A site made of β-strands and loops poses a problem of mixed chemistry. On this head decoration protein, aromatic and aliphatic side chains lay close to charged and polar ones, so a binder had to cover greasy surface without cutting polar groups off from water and leaving them unpaired.

The target sequence: MMQQEANGVKWMYGQVAVAAADDTDSDGAALDMQDYDGAFFVVPIEDSVATGVATLTAKQCDTSGGIYAALSGAVATATSATNDDLNTKLLIVDVYRPQERYLKANVKSVTANIAFGTLYQFAYKGRKSPVAQIAAEVAQLTCVASPAEA

The starting design, a helical minibinder of 91 residues: SKEKEFEEIGKEIEKLKKEKAGKSKFVRKMVKDVKLIYKVFKAMLDAIKEKIEEQDDKDSDDYKEYAEQYNNLLDLSIEILLIMIQVIKNQ

Folding the sequences together gives this model.
Amino acid sequence: MMQQEANGVKWMYGQVAVAAADDTDSDGAALDMQDYDGAFFVVPIEDSVATGVATLTAKQCDTSGGIYAALSGAVATATSATNDDLNTKLLIVDVYRPQERYLKANVKSVTANIAFGTLYQFAYKGRKSPVAQIAAEVAQLTCVASPAEA
Amino acid sequence: SKEKEFEEIGKEIEKLKKEKAGKSKFVRKMVKDVKLIYKVFKAMLDAIKEKIEEQDDKDSDDYKEYAEQYNNLLDLSIEILLIMIQVIKNQ
């Protein structure tokens, strides 16, 4: 798994693009949060079919290969109203000061086909959550601080 | 200024598009993705800036909160975009 650190940010290639399906449930790579203050997960929606629901969630664990628990509120969800209306929009989840050492993102589709682009994940230092309300270029952004497990 | 640095990153991304046009599908996809992410960060920053400009009182809690969010997002976006550009250049 490719990793690179520069400018106080650690980038990790989380997951390759996921082909269109209505039942995707796919975890990205574990992101080690040691010495970092937060994590920023972003995935483009490459294609949406009406009624399809695309969800990006964050999970945590105290070990890299353990069973990850979902983080309460660390969810970005978008529902397609018309075909292609979510194309080239982003789902974004920002987790500030997670309580466990390892984070993963999960992408999930239900109801109708959703294709996801590349999942990007970044660990960062000294940052607070960005704005909760975002313009139409983002399908959904969610920011949480030190969330409890769901 | 950080705002000027953010604008210069946009120019750098357009330069990468040209420089990497003959590269693999994987590299060209990363260039497409960094351009999309830049556009989204710009829209987010512009939206927060509009909220700041709506405030009459620069001492209010709302003004201070929006200003902090703007600065934090600006710093984070520059850091993320620069590492993506660095990775793409190394391809």
């Amino acid at each position: 798994m490719m990793q690179q650190e520069a400018n106080g940010v650690k980038w990790m290639y989380g997951q390759v693009a996921v082909a269109a399906a209505d039942d995707t449930d796919s975890d990205g790579a574990a992101l080690d949060m040691q010495d970092y203050d937060g994590a920023f997960f972003v995935v483009p929606i490459e294609d949406s079919v009406a009624t399809g629901v695309a969800t990006l969630t964050a999970k945590q664990c105290d070990t890299s290969g353990g069973i990850y628990a979902a983080l309460s509120g660390a969810v970005a969800t978008a529902t397609s109203a018309t075909n292609d209306d979510l194309n080239t929009k982003l789902l974004i989840v920002d987790v500030y000061r997670p309580q466990e050492r390892y984070l993963k993102a999960n992408v999930k589709s239900v109801t109708a086909n959703i294709a996801f682009g590349t999942l990007y994940q970044f660990a960062y230092k000294g940052r607070k959550s960005p704005v909760a309300q975002i313009a139409a270029e983002v399908a959904q952004l969610t920011c949480v601080a030190s969330p409890a497990e769901a | 200024s950080k705002e000027k640095e953010f604008e210069e990153i946009g120019k750098e991304i357009e330069k990468l598009k040209k420089e990497k046009a003959g590269k693999s599908k994987f590299v060209r996809k990363m260039v497409k993705d960094v351009k999309l992410i830049y556009k989204v960060f710009k829209a987010m920053l512009d939206a927060i800036k509009e909220k700041i400009e709506e405030q009459d009182d620069k001492d209010s809690d709302d003004y201070k909160e929006y200003a902090e969010q703007y600065n934090n997002l600006l710093d984070l976006s520059i850091e993320i975009l620069l590492i993506m550009i660095q990775v793409i250049k190394n391809q």

Every structure and outcome here came from computer prediction, and none from a bench measurement. In each trial, a script made two mutations in the parent sequence, meaning the best design up to that point.

## Trial 1: A43H and Q86M

On the binder's second helix, A43 rested against target E137, while Q86, on the third, grazed target Q4 and A6. With A43H and Q86M, predicted affinity rose, and both mutations entered the parent sequence.

The histidine hydrogen-bonded to target E137 and packed against target A135, and the methionine settled onto target A6. Either gain may have outweighed the lost contact between binder M44 and target I134.

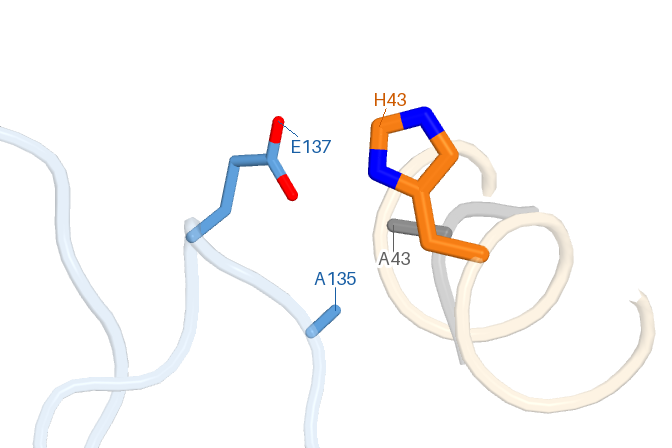
A43H beside target A135 and E137, with the old side chain in gray, the new one in orange and target residues in blue. The close-ups each come from a single predicted structure, whose polar contacts are dashed; a bond that most other predictions lack is treated as absent in the text.

## Trial 2: I83L and M86Q

I83L changed an isoleucine nestled among target Q4, E5, V9, W11 and F122, and M86Q removed the methionine from target A6. Predicted affinity fell.

Leucine lost touch with target E5 and F122, although the glutamine hydrogen-bonded to target Q4 and binder I80 reached target V9. Isoleucine's branching may fit this spot better, but losing the methionine could also have mattered.

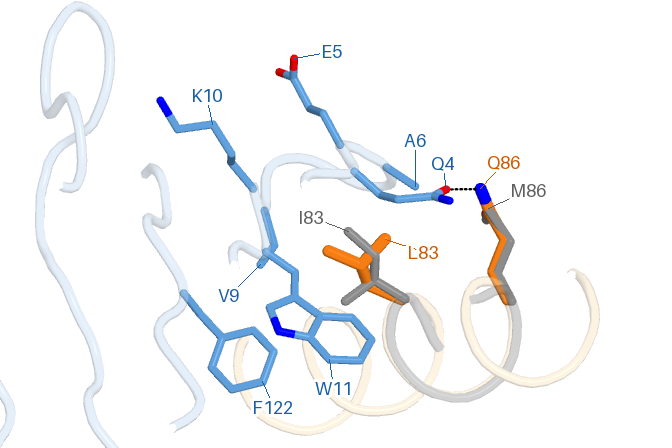
I83L and M86Q with target Q4, E5, A6, V9, W11 and F122.

## Trial 3: E68F and L76Y

Binder E68 had no lasting partner on the target, whereas L76 lay against target F40 and Y124. Making both aromatic, through E68F and L76Y, lowered predicted affinity.

The phenylalanine leaned on target R127, and the tyrosine hydrogen-bonded to that residue's backbone. However, position 76 let go of target F40, and binder M44 of target L141. The new interactions perhaps could not repay that hydrophobic packing.

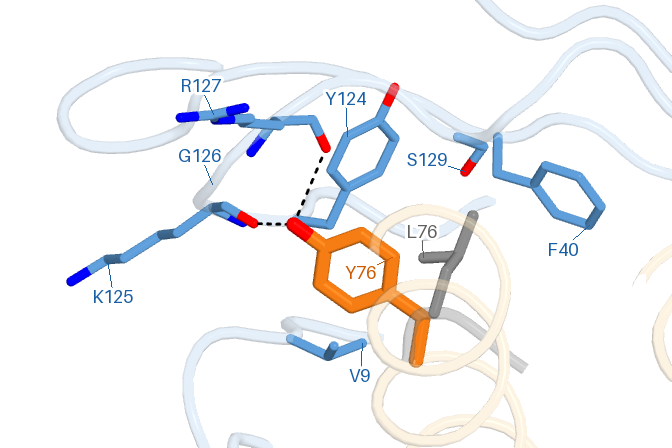
L76Y with target F40, Y124 and R127.

## Trial 4: I37M and L82Q

I37M replaced a side chain that only brushed target V42 and L90, and L82Q one with no consistent contact. The pair brought a fall in predicted affinity.

Methionine reached target F122, and glutamine formed a hydrogen bond with target N7. Both look like gains, so the contacts do not explain this result.

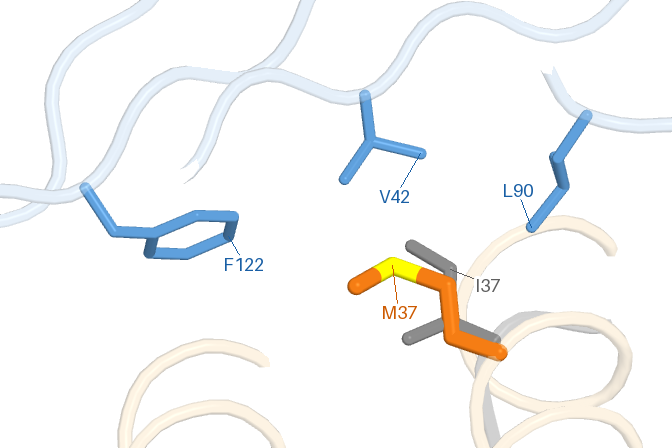
I37M with target V42, L90 and F122.

## Trial 5: D33W and H43Y

Binder D33 packed against and hydrogen-bonded to target Y120, close to the like charge of target E46. Binder H43 engaged target A135 and E137. After D33W and H43Y, predicted affinity fell sharply.

The binder could no longer be placed reliably, leaving no new contacts to interpret. Bulkier rings may have crowded the interface while removing existing hydrogen bonds.

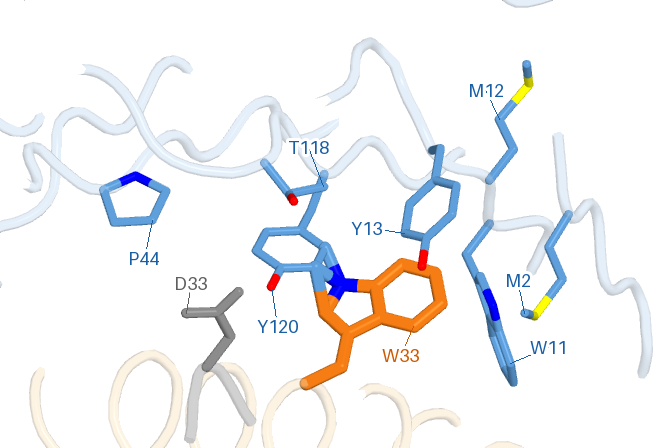
D33W with target W11, Y13, P44 and Y120.

## Trial 6: I48V and M86R

I48V shortened a side chain touching target V131, and M86R put a charge where methionine had met target A6. Predicted affinity dropped below that of the parent sequence.

Valine scarcely reached target V131, and arginine found no stable partner. Each mutation gave up a small nonpolar contact, and either loss could account for the drop.

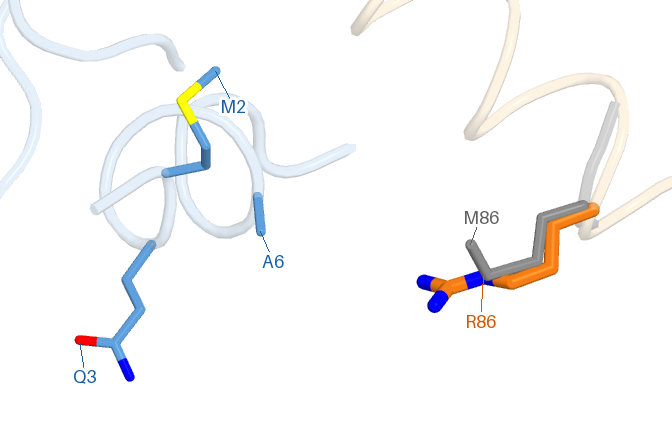
M86R with target M2, Q3 and A6.

## Trial 7: M44Y and M84Y

Binder M44 sat against target L141, and binder M84 among the rings of target W11, Y120 and F122. M44Y and M84Y produced a large fall in predicted affinity.

No trustworthy arrangement of the complex emerged. Methionine can bend to follow its neighbors, and a rigid, hydroxyl-tipped ring may not have fitted at one or both positions.

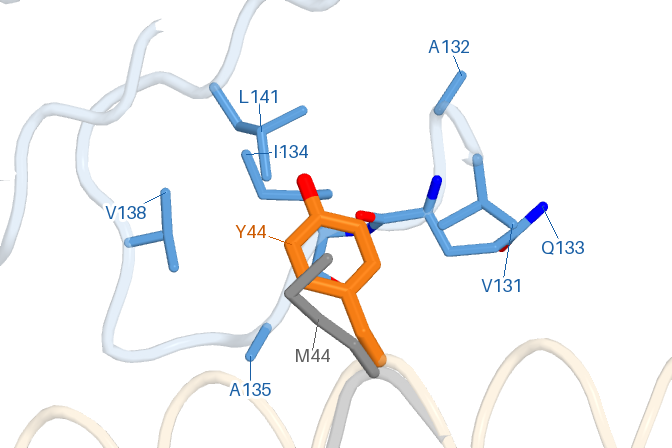
M44Y laid onto the earlier design's pose, with target I134, V138 and L141.

## Trial 8: L76Y and E79L

L76Y again replaced the leucine lying on target F40 and Y124, this time alongside E79L, at a glutamate touching target V9. Predicted affinity fell steeply.

Tyrosine kept target Y124 and lay along the target loop from R127 to S129, again making a backbone hydrogen bond and losing F40. The new leucine touched target N7 and V9. Since the fall exceeded that in trial 3, removing an acid near this basic loop may have added a cost.

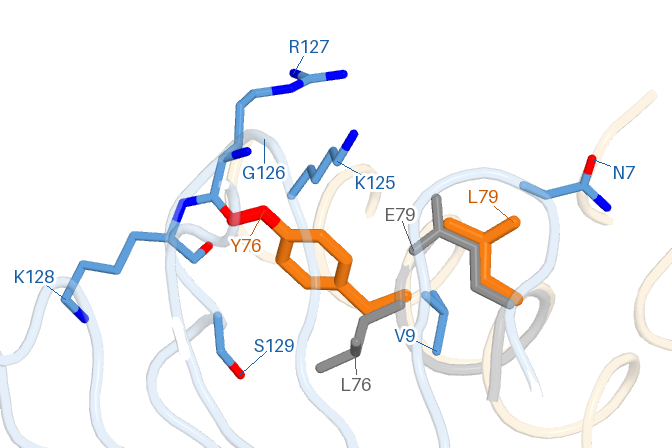
L76Y and E79L with target N7, V9, R127, K128 and S129.

## Trial 9: D33L and M44G

D33L removed the aspartate that hydrogen-bonded to target Y120 near target E46, and M44G took away the side chain resting on target L141. The result was much lower predicted affinity.

Leucine still touched target Y120 but could not hydrogen-bond to it, and glycine only skimmed target A132 and Q133. Any relief of charge repulsion was apparently outweighed by the lost bond, the lost packing or glycine's tendency to loosen a helix.

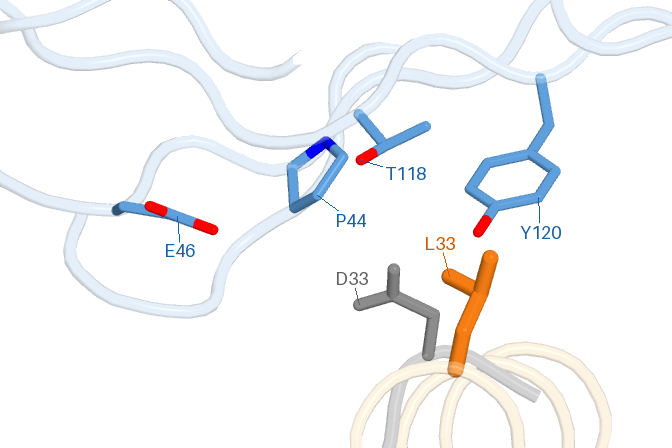
D33L with target P44, E46, T118 and Y120.

## Trial 10: H43W and L73A

Binder H43 touched target A135 and hydrogen-bonded to target E137, while binder L73 made glancing contact with target V131. Predicted affinity declined with H43W and L73A.

Tryptophan spread across target Q133, I134 and A135, and alanine met target P130. The hydrogen bond disappeared, as did the contact between binder M44 and target L141, suggesting that wider coverage of the loop was a poor trade.

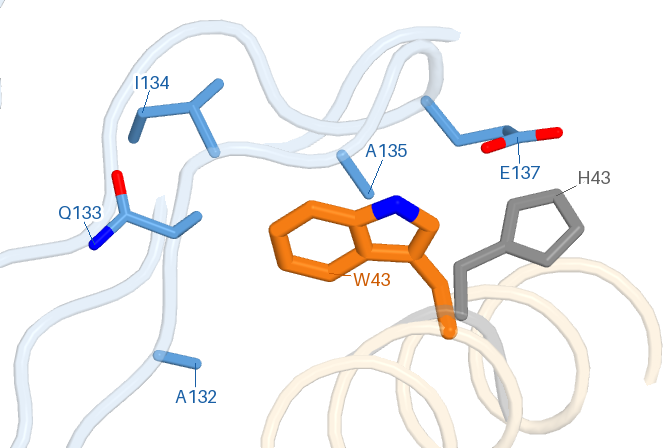
H43W with target Q133, I134, A135 and E137.

## Trial 11: E68R and I83A

E68R reversed a charge that had no regular partner, and I83A trimmed the isoleucine surrounded by target Q4, E5, V9, W11 and F122. Together they lowered predicted affinity.

Arginine just grazed target S129, and alanine retained only target V9. As in trial 2, filling this patch less completely was a likely cost.

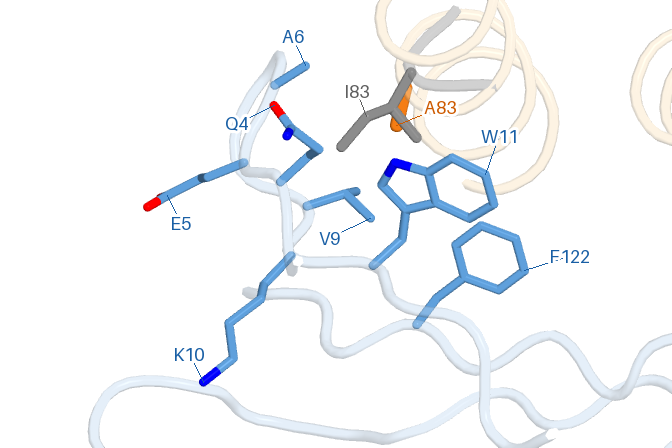
I83A with target Q4, E5, V9, W11 and F122.

## Trial 12: L76M and L82K

L76M placed a more flexible side chain where leucine met target F40 and Y124, and L82K added a charge at a position without persistent contacts. Predicted affinity fell.

Methionine held target Y124 alone, and lysine found no partner. Both replacements tried at binder position 76 had thus lost target F40, hinting that leucine's shape mattered there.

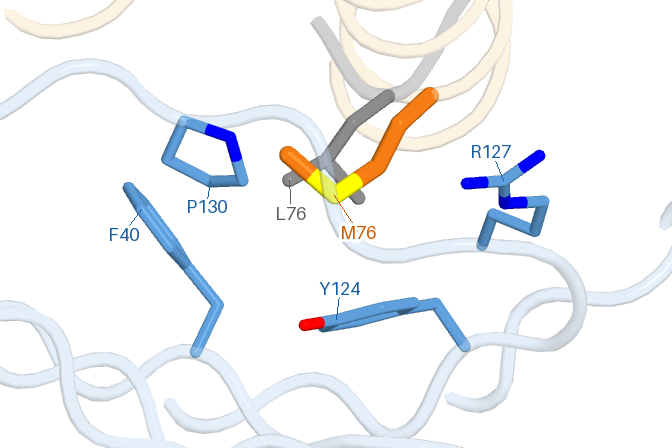
L76M with target F40, Y124, R127 and P130.

## Trial 13: V40G and N90Q

Binder V40 packed against target L90, E137 and V138, whereas binder N90 had no settled contact. V40G and N90Q raised predicted affinity and were carried forward.

Glycine made only faint contact with target L90 and V138, as did glutamine with target Q4. Elsewhere, binder L36 gained packing with target P44, binder M44 reached target I92, and binder H43 hydrogen-bonded to the backbone of target A135. Removing the valine may have let the second helix seat better, though the glutamine could have contributed.

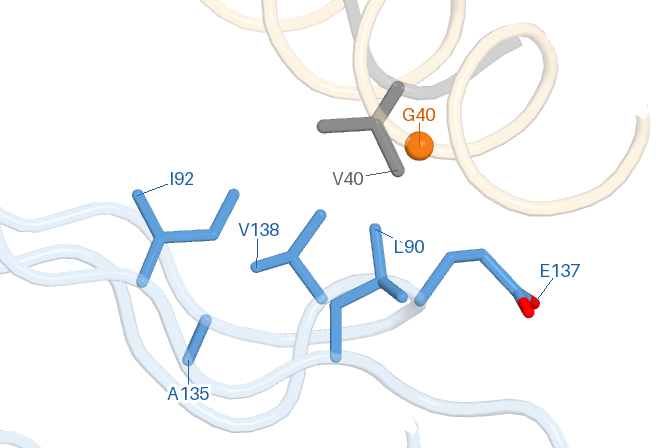
V40G with target L90, I92, A135, E137 and V138.

## Trial 14: F26K and D75N

F26K replaced a ring lying on target M2 and Y13, and D75N neutralized an aspartate at the fringe of target K128. Predicted affinity held about level, and the parent sequence stayed as it was.

Neither new side chain engaged the target. Binder E68 and N72 lost hydrogen bonds to target S129 but gained, respectively, a salt bridge with target K128 and packing with target R127. The ring may have been dispensable, or these shifts may have compensated.

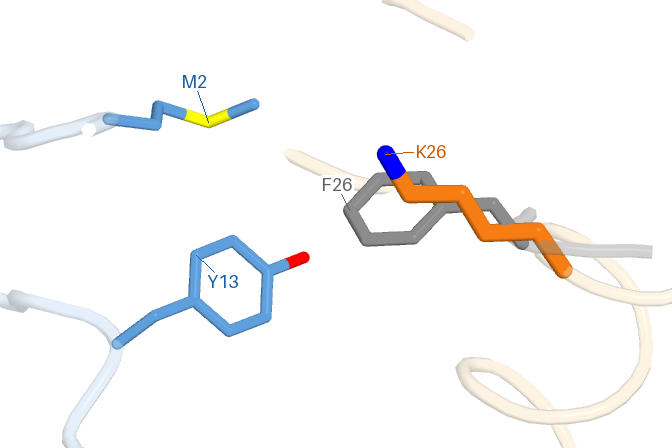
F26K with target M2 and Y13.

## Trial 15: K29T and M30L

Binder K29 formed a salt bridge with target E46, and binder M30 touched target W11. With K29T and M30L came a rise in predicted affinity, and this variant became the parent sequence.

Leucine contacted both target W11 and Y120, while threonine lightly brushed target T118 and Y120. Binder K32 took over the salt bridge. Extra packing with the charge pairing preserved may explain the rise, despite losses that included binder H43's backbone bond to target A135.

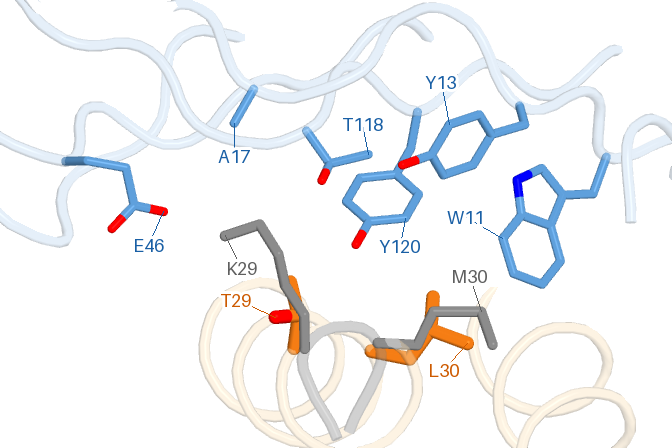
M30L and K29T with target W11, E46, T118 and Y120.

## Trial 16: L30F and Q90N

L30F enlarged the leucine spanning target W11 and Y120, and Q90N shortened the glutamine that skimmed target Q4. Predicted affinity fell a long way.

Phenylalanine touched the same two rings, asparagine had no lasting contact, and binder N72 came away from target K128. These modest changes do not readily explain so large a fall, though the bigger side chain may have fitted awkwardly.

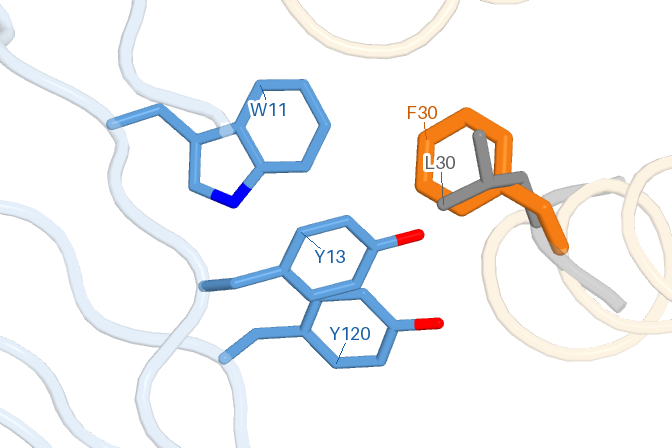
L30F with target W11, Y13 and Y120.

## Trial 17: L30Y and L36Q

Binder L30 lay against target W11 and Y120, and binder L36 against target P44 and T88. L30Y and L36Q sent predicted affinity sharply down.

Tyrosine added target Y13 to its contacts. Glutamine touched target T88 and L90 and hydrogen-bonded to the T88 backbone, but left target P44. Binder I83 also lost target F122. A ring at position 30 may have shifted the binder, or a polar group at 36 may have been costly to bury.

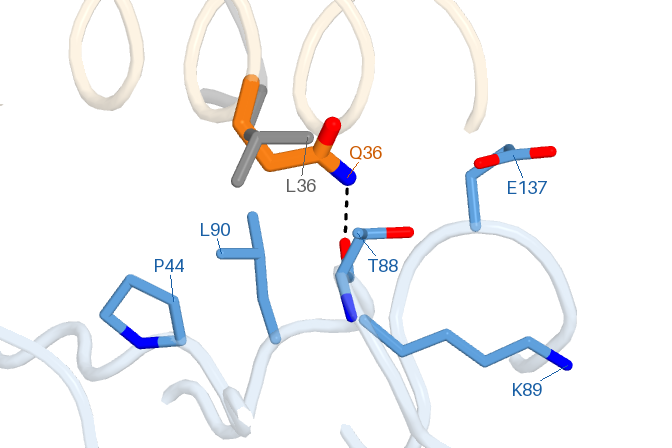
L36Q with target P44, T88 and L90.

## The best design

The design from trial 15 was the best overall, carrying K29T, M30L, V40G, A43H, Q86M and N90Q. Its predicted affinity was far above that of the starting design, and its interface was modelled with confidence.

Its sequence: SKEKEFEEIGKEIEKLKKEKAGKSKFVRTLVKDVKLIYKGFKHMLDAIKEKIEEQDDKDSDDYKEYAEQYNNLLDLSIEILLIMIMVIKQQ

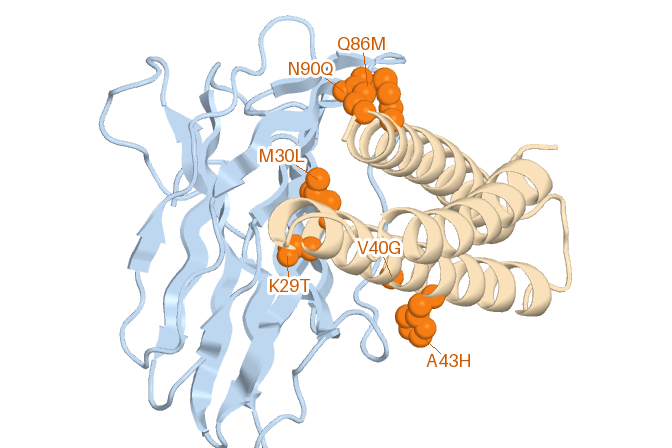
The whole final complex, with the target in pale blue, the binder in pale orange and side chains that differ from the start as orange spheres.

## What this target wants

Because mutations came in pairs, each positional preference is an inference. The predictions favored aliphatic side chains against the target's aromatic strands: binder L30 on target W11 and Y120, binder L76 on target F40 and Y124, and binder I83 and M84 around target W11 and F122. Binder L36 extended this packing to target P44, binder M44 to target I92, I134 and L141, and binder M86 to target A6.

Around that core, they favored aspartate at binder position 33 to hydrogen-bond with target Y120, histidine at 43 beside target E137, and very little bulk at 40. In the best design, binder K32 and E79 supplied opposite charges for target E46 and K128.

The predictions argued against larger aromatic replacements at binder positions 30, 33, 43, 44, 76 and 84, against cutting back the side chains at 44 and 83, and against trading established hydrophobic packing for a new hydrogen bond.